# Substitutions in a nanobody against a SAM domain-containing protein

The target was a SAM domain-containing protein from Percomorphaceae: EAHQENAKSVQTEASEQSPKNWDESEVSTWLKSIGVKKQYIEKLYEEEVDGQILLALNEDFLKTKICMKAGPALLIIQKRDELLNSLEKPLEKKNMHATVCGHHDSLR

The starting nanobody, numbered sequentially rather than by an antibody scheme, was: EVQLQASGGGLVQAGGSLRLSCAASRSISGSYFEGWYRQAPGKQRELVASIFLRSRIYYPDSVKGRFAISRDNAENTVYLQMNSLKPEDTAVYYCNTIYRGSGDFWGQGTQVTVSS

The predicted pose of the binder on its target:
Amino acid sequence: EAHQENAKSVQTEASEQSPKNWDESEVSTWLKSIGVKKQYIEKLYEEEVDGQILLALNEDFLKTKICMKAGPALLIIQKRDELLNSLEKPLEKKNMHATVCGHHDSLR
Amino acid sequence: EVQLQASGGGLVQAGGSLRLSCAASRSISGSYFEGWYRQAPGKQRELVASIFLRSRIYYPDSVKGRFAISRDNAENTVYLQMNSLKPEDTAVYYCNTIYRGSGDFWGQGTQVTVSS
Repeated sequence: EAHQENAKSVQTEASEQSPKNWDESEVSTWLKSIGVKKQYIEKLYEEEVDGQILLALNEDFLKTKICMKAGPALLIIQKRDELLNSLEKPLEKKNMHATVCGHHDSLR
Repeated sequence: EVQLQASGGGLVQAGGSLRLSCAASRSISGSYFEGWYRQAPGKQRELVASIFLRSRIYYPDSVKGRFAISRDNAENTVYLQMNSLKPEDTAVYYCNTIYRGSGDFWGQGTQVTVSS
């Protein structure tokens, strides 16, 4: 009896936690919740950055397209990566997709 | 339409504590963001505590360790416990709750004044 299983609703909440399913408003709200300044959030919203685009962002895009200073740009990238890392722990997924790059660990 | 009622502000001496409440007219179990902001005269409104997706809590360094945000789903209320208050915490405090698809709602504000 102490071995409960079938936590049925947990998967729905975990899916909601994934950035890939966020719309532009949810991305903007997340940016607020990590301390990004309103002016940058507004620019990202104007560029229609939703969750899928958030996952594809890199520091260069933020600095060149959004004209973001290096500090805020690095914050966004670091916090996004932390978020993704926290979501992967329950499933033990390997990063098979890194092999698609066709070369080595990028220039980071 | 969601109405948020903020309360709990007042005058307190430095080092004291206050608990702010934000009562929502709609269940907060369906919201994905709850936050407290503050605005001192002549300054921009700043976020001082938030809960994102019912589990991710954020505080800026200026209040971390002194402020605590929490939810009570049964009372449809979000709280901000403020401890070790400083004169710099003097501001009008606003609560904010966001529901997917329904939009962004704000309370009217409650004044917190910390005297030295």

All structures and binding outcomes described here were predicted by computation, not measured.

Step 1. R56I replaced a CDR2 arginine that hydrogen-bonded to target Gln17 and packed against Leu83. Predicted affinity was lower, and the starting design remained the template. No reliable binding pose emerged, so the loss of the hydrogen bond was only a possible cause.

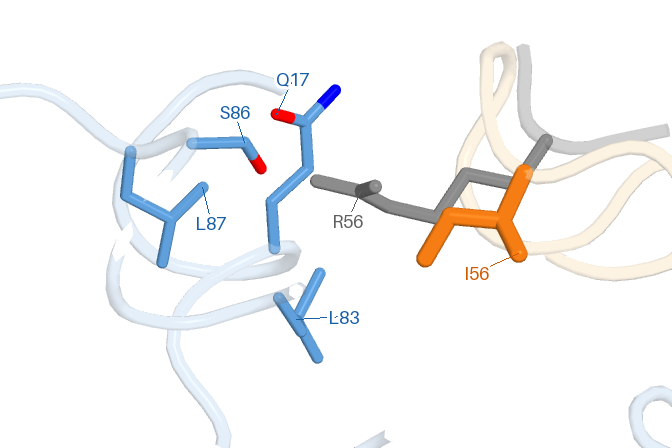
R56I near target Gln17 and Leu83, with the old side chain gray, the new one orange and target residues blue. In every panel, a dashed line is a polar contact in that particular model; the discussion ignores those that don't recur across predictions.

Step 2. Y58N changed a CDR2 tyrosine lying against target Ser33, Ile34 and Gly35. The modelled interface improved, and this variant became the template. Asn58 hydrogen-bonded to the backbone of target Ser33. Binder Tyr32 gained a hydrogen bond to Thr29, and binder Phe33 reached target Lys32 and Ser33, although Leu53 lost its packing on Gln17. The smaller polar side chain may have let CDR1 settle closer.

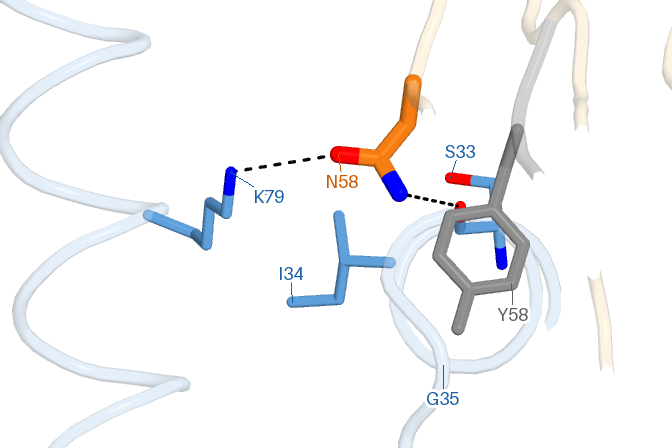
Y58N beside target Ser33, Ile34, Gly35 and Lys79.

Step 3. Y32L and R100S were made together. In CDR1, Tyr32 had packed on target Glu26 and Thr29 and hydrogen-bonded to the latter; in CDR3, Arg100 had formed a salt bridge with Glu26. Predicted binding was far weaker, and both were discarded. The variant could not be placed with confidence, and the two effects could not be separated.

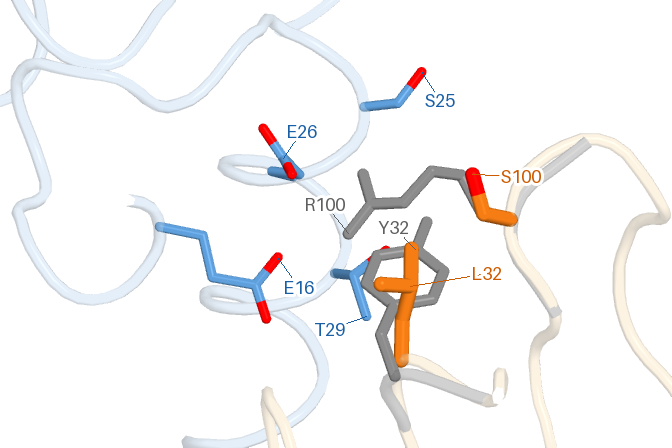
Y32L and R100S laid onto the template's pose, near target Ser25, Glu26 and Thr29.

Step 4. R100G alone removed the side chain that packed and paired with target Glu26. This was predicted to weaken binding greatly, and the template stood. No dependable pose was found. Losing a positive charge near an acidic residue could explain this result and the previous one, though glycine may also have loosened the loop.

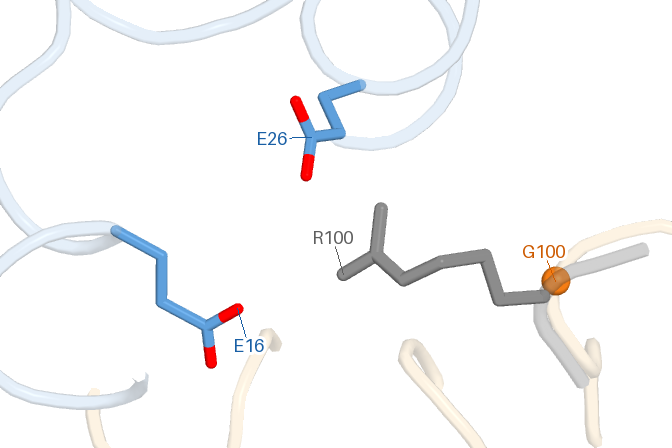
R100G laid onto the template's pose, near target Glu16 and Glu26.

Step 5. I98E put an acid in place of a CDR3 isoleucine that rested on target Lys32. The modelled interface deteriorated sharply, so Ile98 stayed. Glutamate can pair with lysine, but the pose was too uncertain to show whether it did.

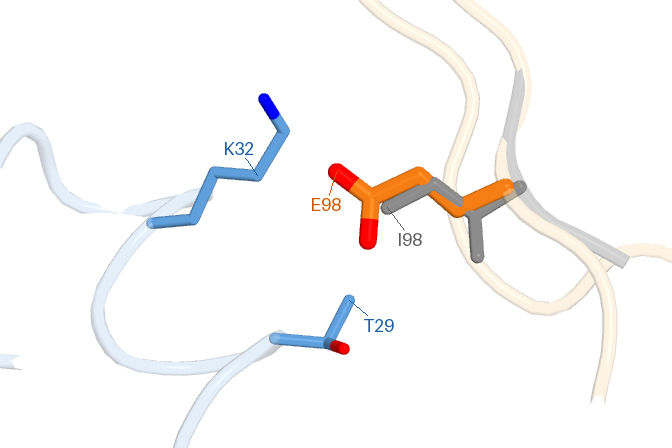
I98E laid onto the template's pose, near target Thr29 and Lys32.

Step 6. S102D altered a CDR3 serine with no steady target contact. Predicted affinity was much lower, and the substitution was set aside. The variant lacked a trustworthy pose, and the contacts offered no explanation.

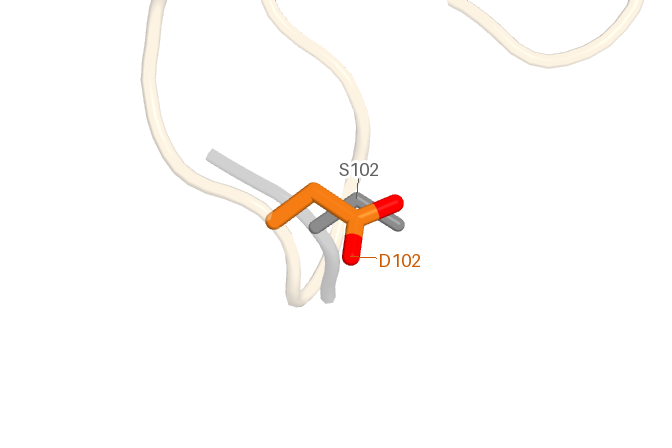
S102D laid onto the template's pose, with no target residue close enough to draw.

Step 7. Y32K exchanged the binder tyrosine that lay on target Glu26 and Thr29, hydrogen-bonding to the threonine. Predicted binding was stronger, making this the new template. The lysine only grazed Thr29, so direct contacts did not explain the gain. Its positive charge may have suited the neighborhood of Glu26.

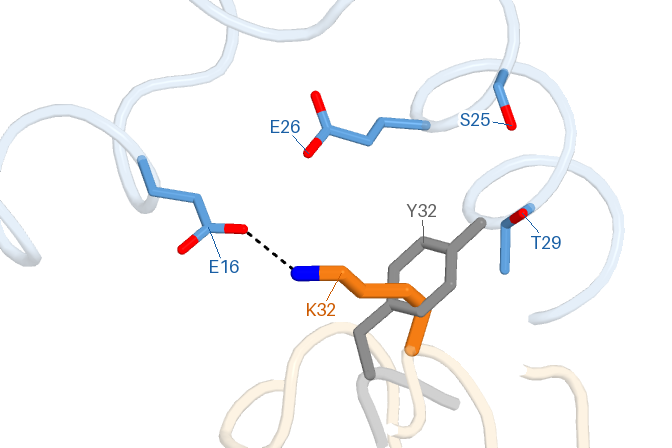
Y32K near target Glu16, Ser25, Glu26 and Thr29.

Step 8. R56I and S102D were combined. Arg56 had hydrogen-bonded to the backbone of target Gln17 and packed on Leu83, while Ser102 had no lasting contact. Together they were predicted to strengthen binding, and both entered the template. Ile56 packed on Gln17 and Leu83, a reasonable setting for a nonpolar side chain, while Asp102 made no steady contact. Asn58 lost its bond to target Ser33, and Arg100 its salt bridge. Each substitution had fared poorly alone on an earlier template, so the gain apparently depended on their pairing or on the intervening changes.

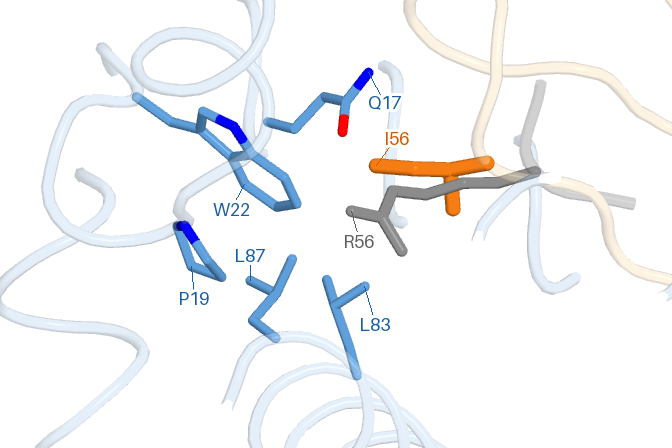
R56I among target Gln17, Pro19, Trp22, Leu83 and Leu87.

Step 9. D104E lengthened a CDR3 aspartate that had no consistent contact with the target. Predicted affinity was about the same, and Asp104 was kept. Glu104 reached target Lys32 to form a salt bridge, whose benefit may have been offset by the cost of shedding water from both charges.

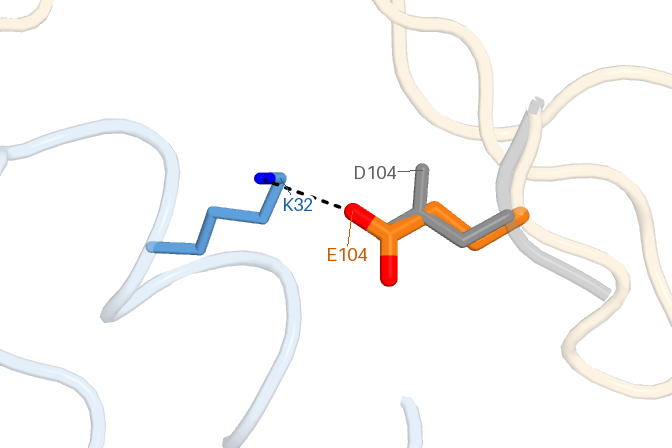
D104E with target Lys32.

Step 10. S55T added a methyl group to a CDR2 serine hydrogen-bonded to target Gln17. The modelled interface neither improved nor deteriorated appreciably, leaving the template as it was. Thr55 kept the bond and added packing on Gln17, and Arg100 regained its salt bridge to Glu26. The hydroxyl common to both residues probably sufficed.

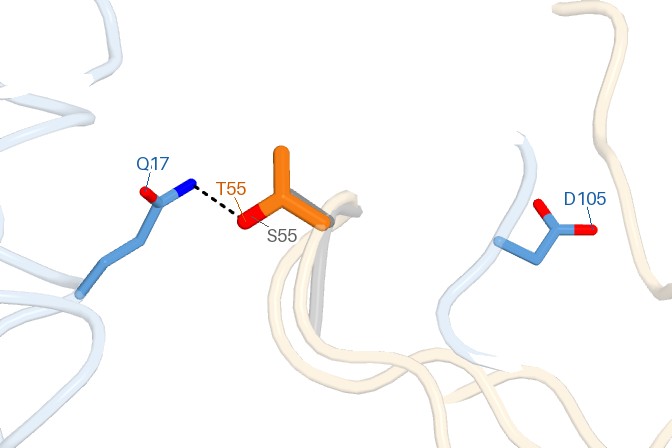
S55T near target Gln17 and Asp105.

Step 11. L53D and I56Y changed two CDR2 residues: Leu53 had packed on target Glu16 and Trp22, and Ile56 on Gln17 and Leu83. Predicted binding was much weaker, and neither was retained. Asp53 had no steady contact, and Tyr56 held only Leu83. Binder Lys32 traded its contacts with Ser25 and Thr29 for a salt bridge to Glu26, which Phe52 no longer packed against. An acid beside Glu16 and a tryptophan ring was plausibly unfavorable, but the bulky tyrosine could also have contributed.

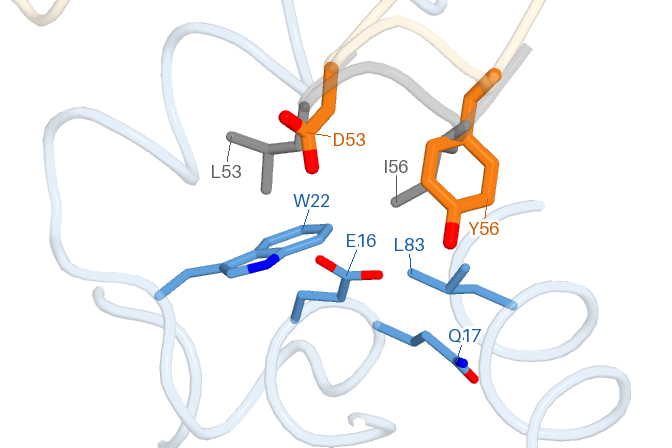
L53D and I56Y near target Glu16, Gln17, Trp22 and Leu83.

Step 12. I98E was tried on the current template, where Ile98 still packed on target Lys32. Predicted affinity was essentially unchanged, and it was not adopted. Glu98 hydrogen-bonded to Thr29, as did binder Lys32. Both Glu98 and Asp104 formed salt bridges with target Lys32, which lost its hydrogen bond to binder Tyr37. These polar contacts seemingly made up for the lost packing, although the same substitution had been costly in step 5.

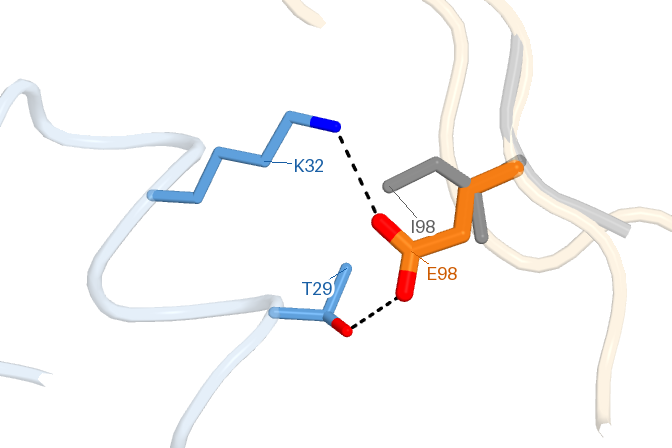
I98E with target Thr29 and Lys32.

Step 13. Y59D replaced a CDR2 tyrosine that only brushed target Lys79. The modelled interface deteriorated greatly, so the tyrosine remained. Asp59 made no steady contact. The Arg54 salt bridge to Glu16, Ile56 packing on Leu83 and the Asn58 hydrogen bond to Lys79 all disappeared, while Leu53 gained a backbone hydrogen bond to Gln17 and Ile57 touched target Ser33. This rearrangement suggested that Tyr59 helped position CDR2.

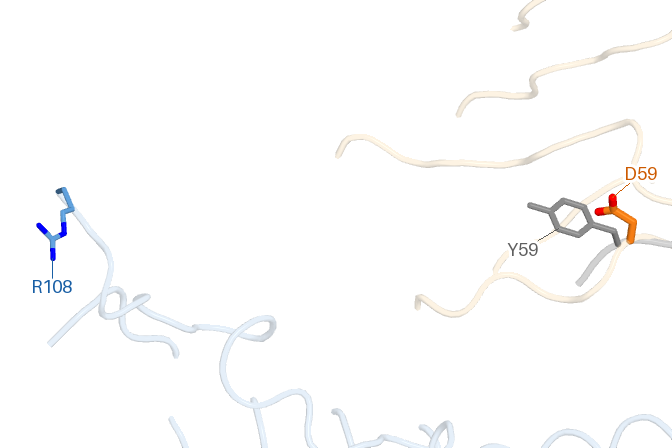
Y59D with target Arg108.

Step 14. I98N put a neutral amide in place of the isoleucine packed on target Lys32. It was predicted to weaken binding and was dropped. Asn98 had no stable contact. Binder Lys32 lost Ser25 and Thr29, and Tyr37 lost its bond to target Lys32, though Asp104 paired with that lysine. Asparagine apparently supplied neither isoleucine's packing nor the charge pairing that glutamate had offered on this template.

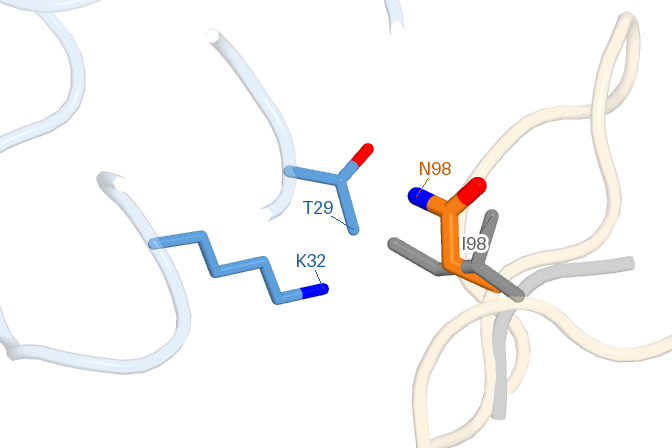
I98N near target Thr29 and Lys32.

Step 15. N96L swapped an asparagine at the base of CDR3 that hydrogen-bonded to target Lys32. Predicted affinity was lower, and Asn96 stayed. Leu96 hardly reached that lysine, and Tyr37 also lost its bond to it. A hydrogen bond from binder Lys32 to Thr29 and a restored Arg100 salt bridge did not compensate, probably because the target lysine was left short of polar partners.

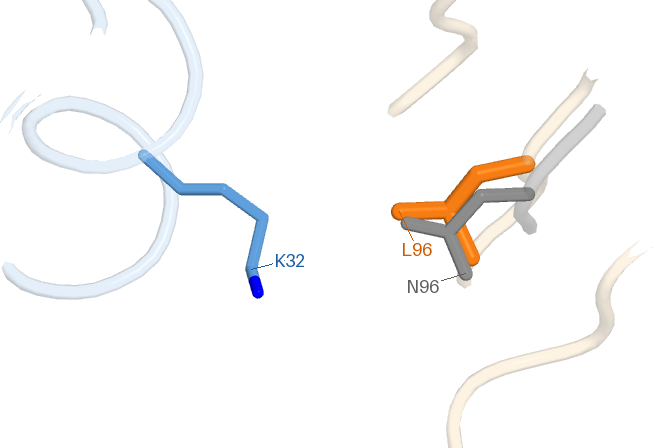
N96L with target Lys32.

Step 16. S31A, at a CDR1 serine without steady contacts, accompanied I98E, at the isoleucine resting on target Lys32. Predicted binding was comparable to the template's, and neither was carried forward. Ala31 made no steady contact either, and the changes around Glu98 repeated those of step 12, suggesting that the serine's hydroxyl mattered little.

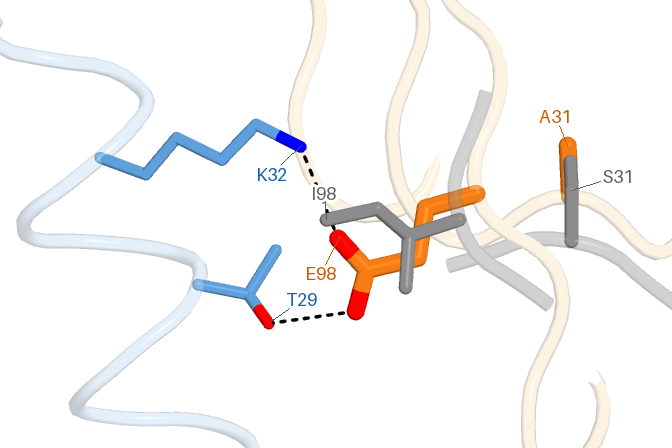
S31A and I98E, with target Thr29 and Lys32.

The best design overall came from step 8 and carried Y32K, R56I, Y58N and S102D. Its predicted affinity was far higher than that of the starting nanobody, and its interface was modelled with moderate confidence.

Its sequence was: EVQLQASGGGLVQAGGSLRLSCAASRSISGSKFEGWYRQAPGKQRELVASIFLRSIINYPDSVKGRFAISRDNAENTVYLQMNSLKPEDTAVYYCNTIYRGDGDFWGQGTQVTVSS

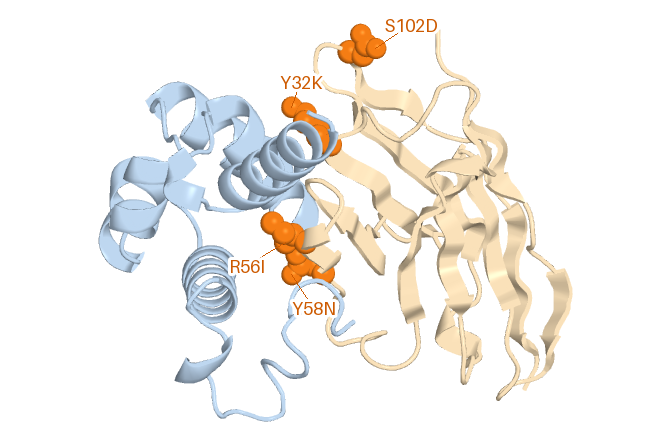
The final complex, with the target pale blue, the binder pale orange and side chains that differ from the start shown as orange spheres.

Against this target, the predictions favored a binder whose CDR2 mixed nonpolar packing with polar contacts. Phe52, never varied, covered target Trp22, Glu26, Thr29 and Trp30. Leu53 lay on Glu16 and Trp22, and Ile56 on Gln17 and Leu83, though that isoleucine was favored only in a later template alongside Asp102. Arg54 paired with Glu16, and either serine or threonine at 55 bonded to Gln17. Position 58 did better with a small amide than a ring, while 59 did better with tyrosine than an acid.

Along the target helix from Ser25 to Ile34, the predictions favored lysine at binder position 32 and arginine at 100, even without a persistent salt bridge, with Phe33 providing packing. Target Lys32 was well served by hydrogen bonds from binder Asn96 and Tyr37 and by packing from Ile98; extra salt bridges to it brought no gain. They argued against shrinking Arg100, putting leucine at 96 or asparagine at 98, and combining Asp53 with Tyr56. They also cautioned against assuming that a substitution would behave alike in every template.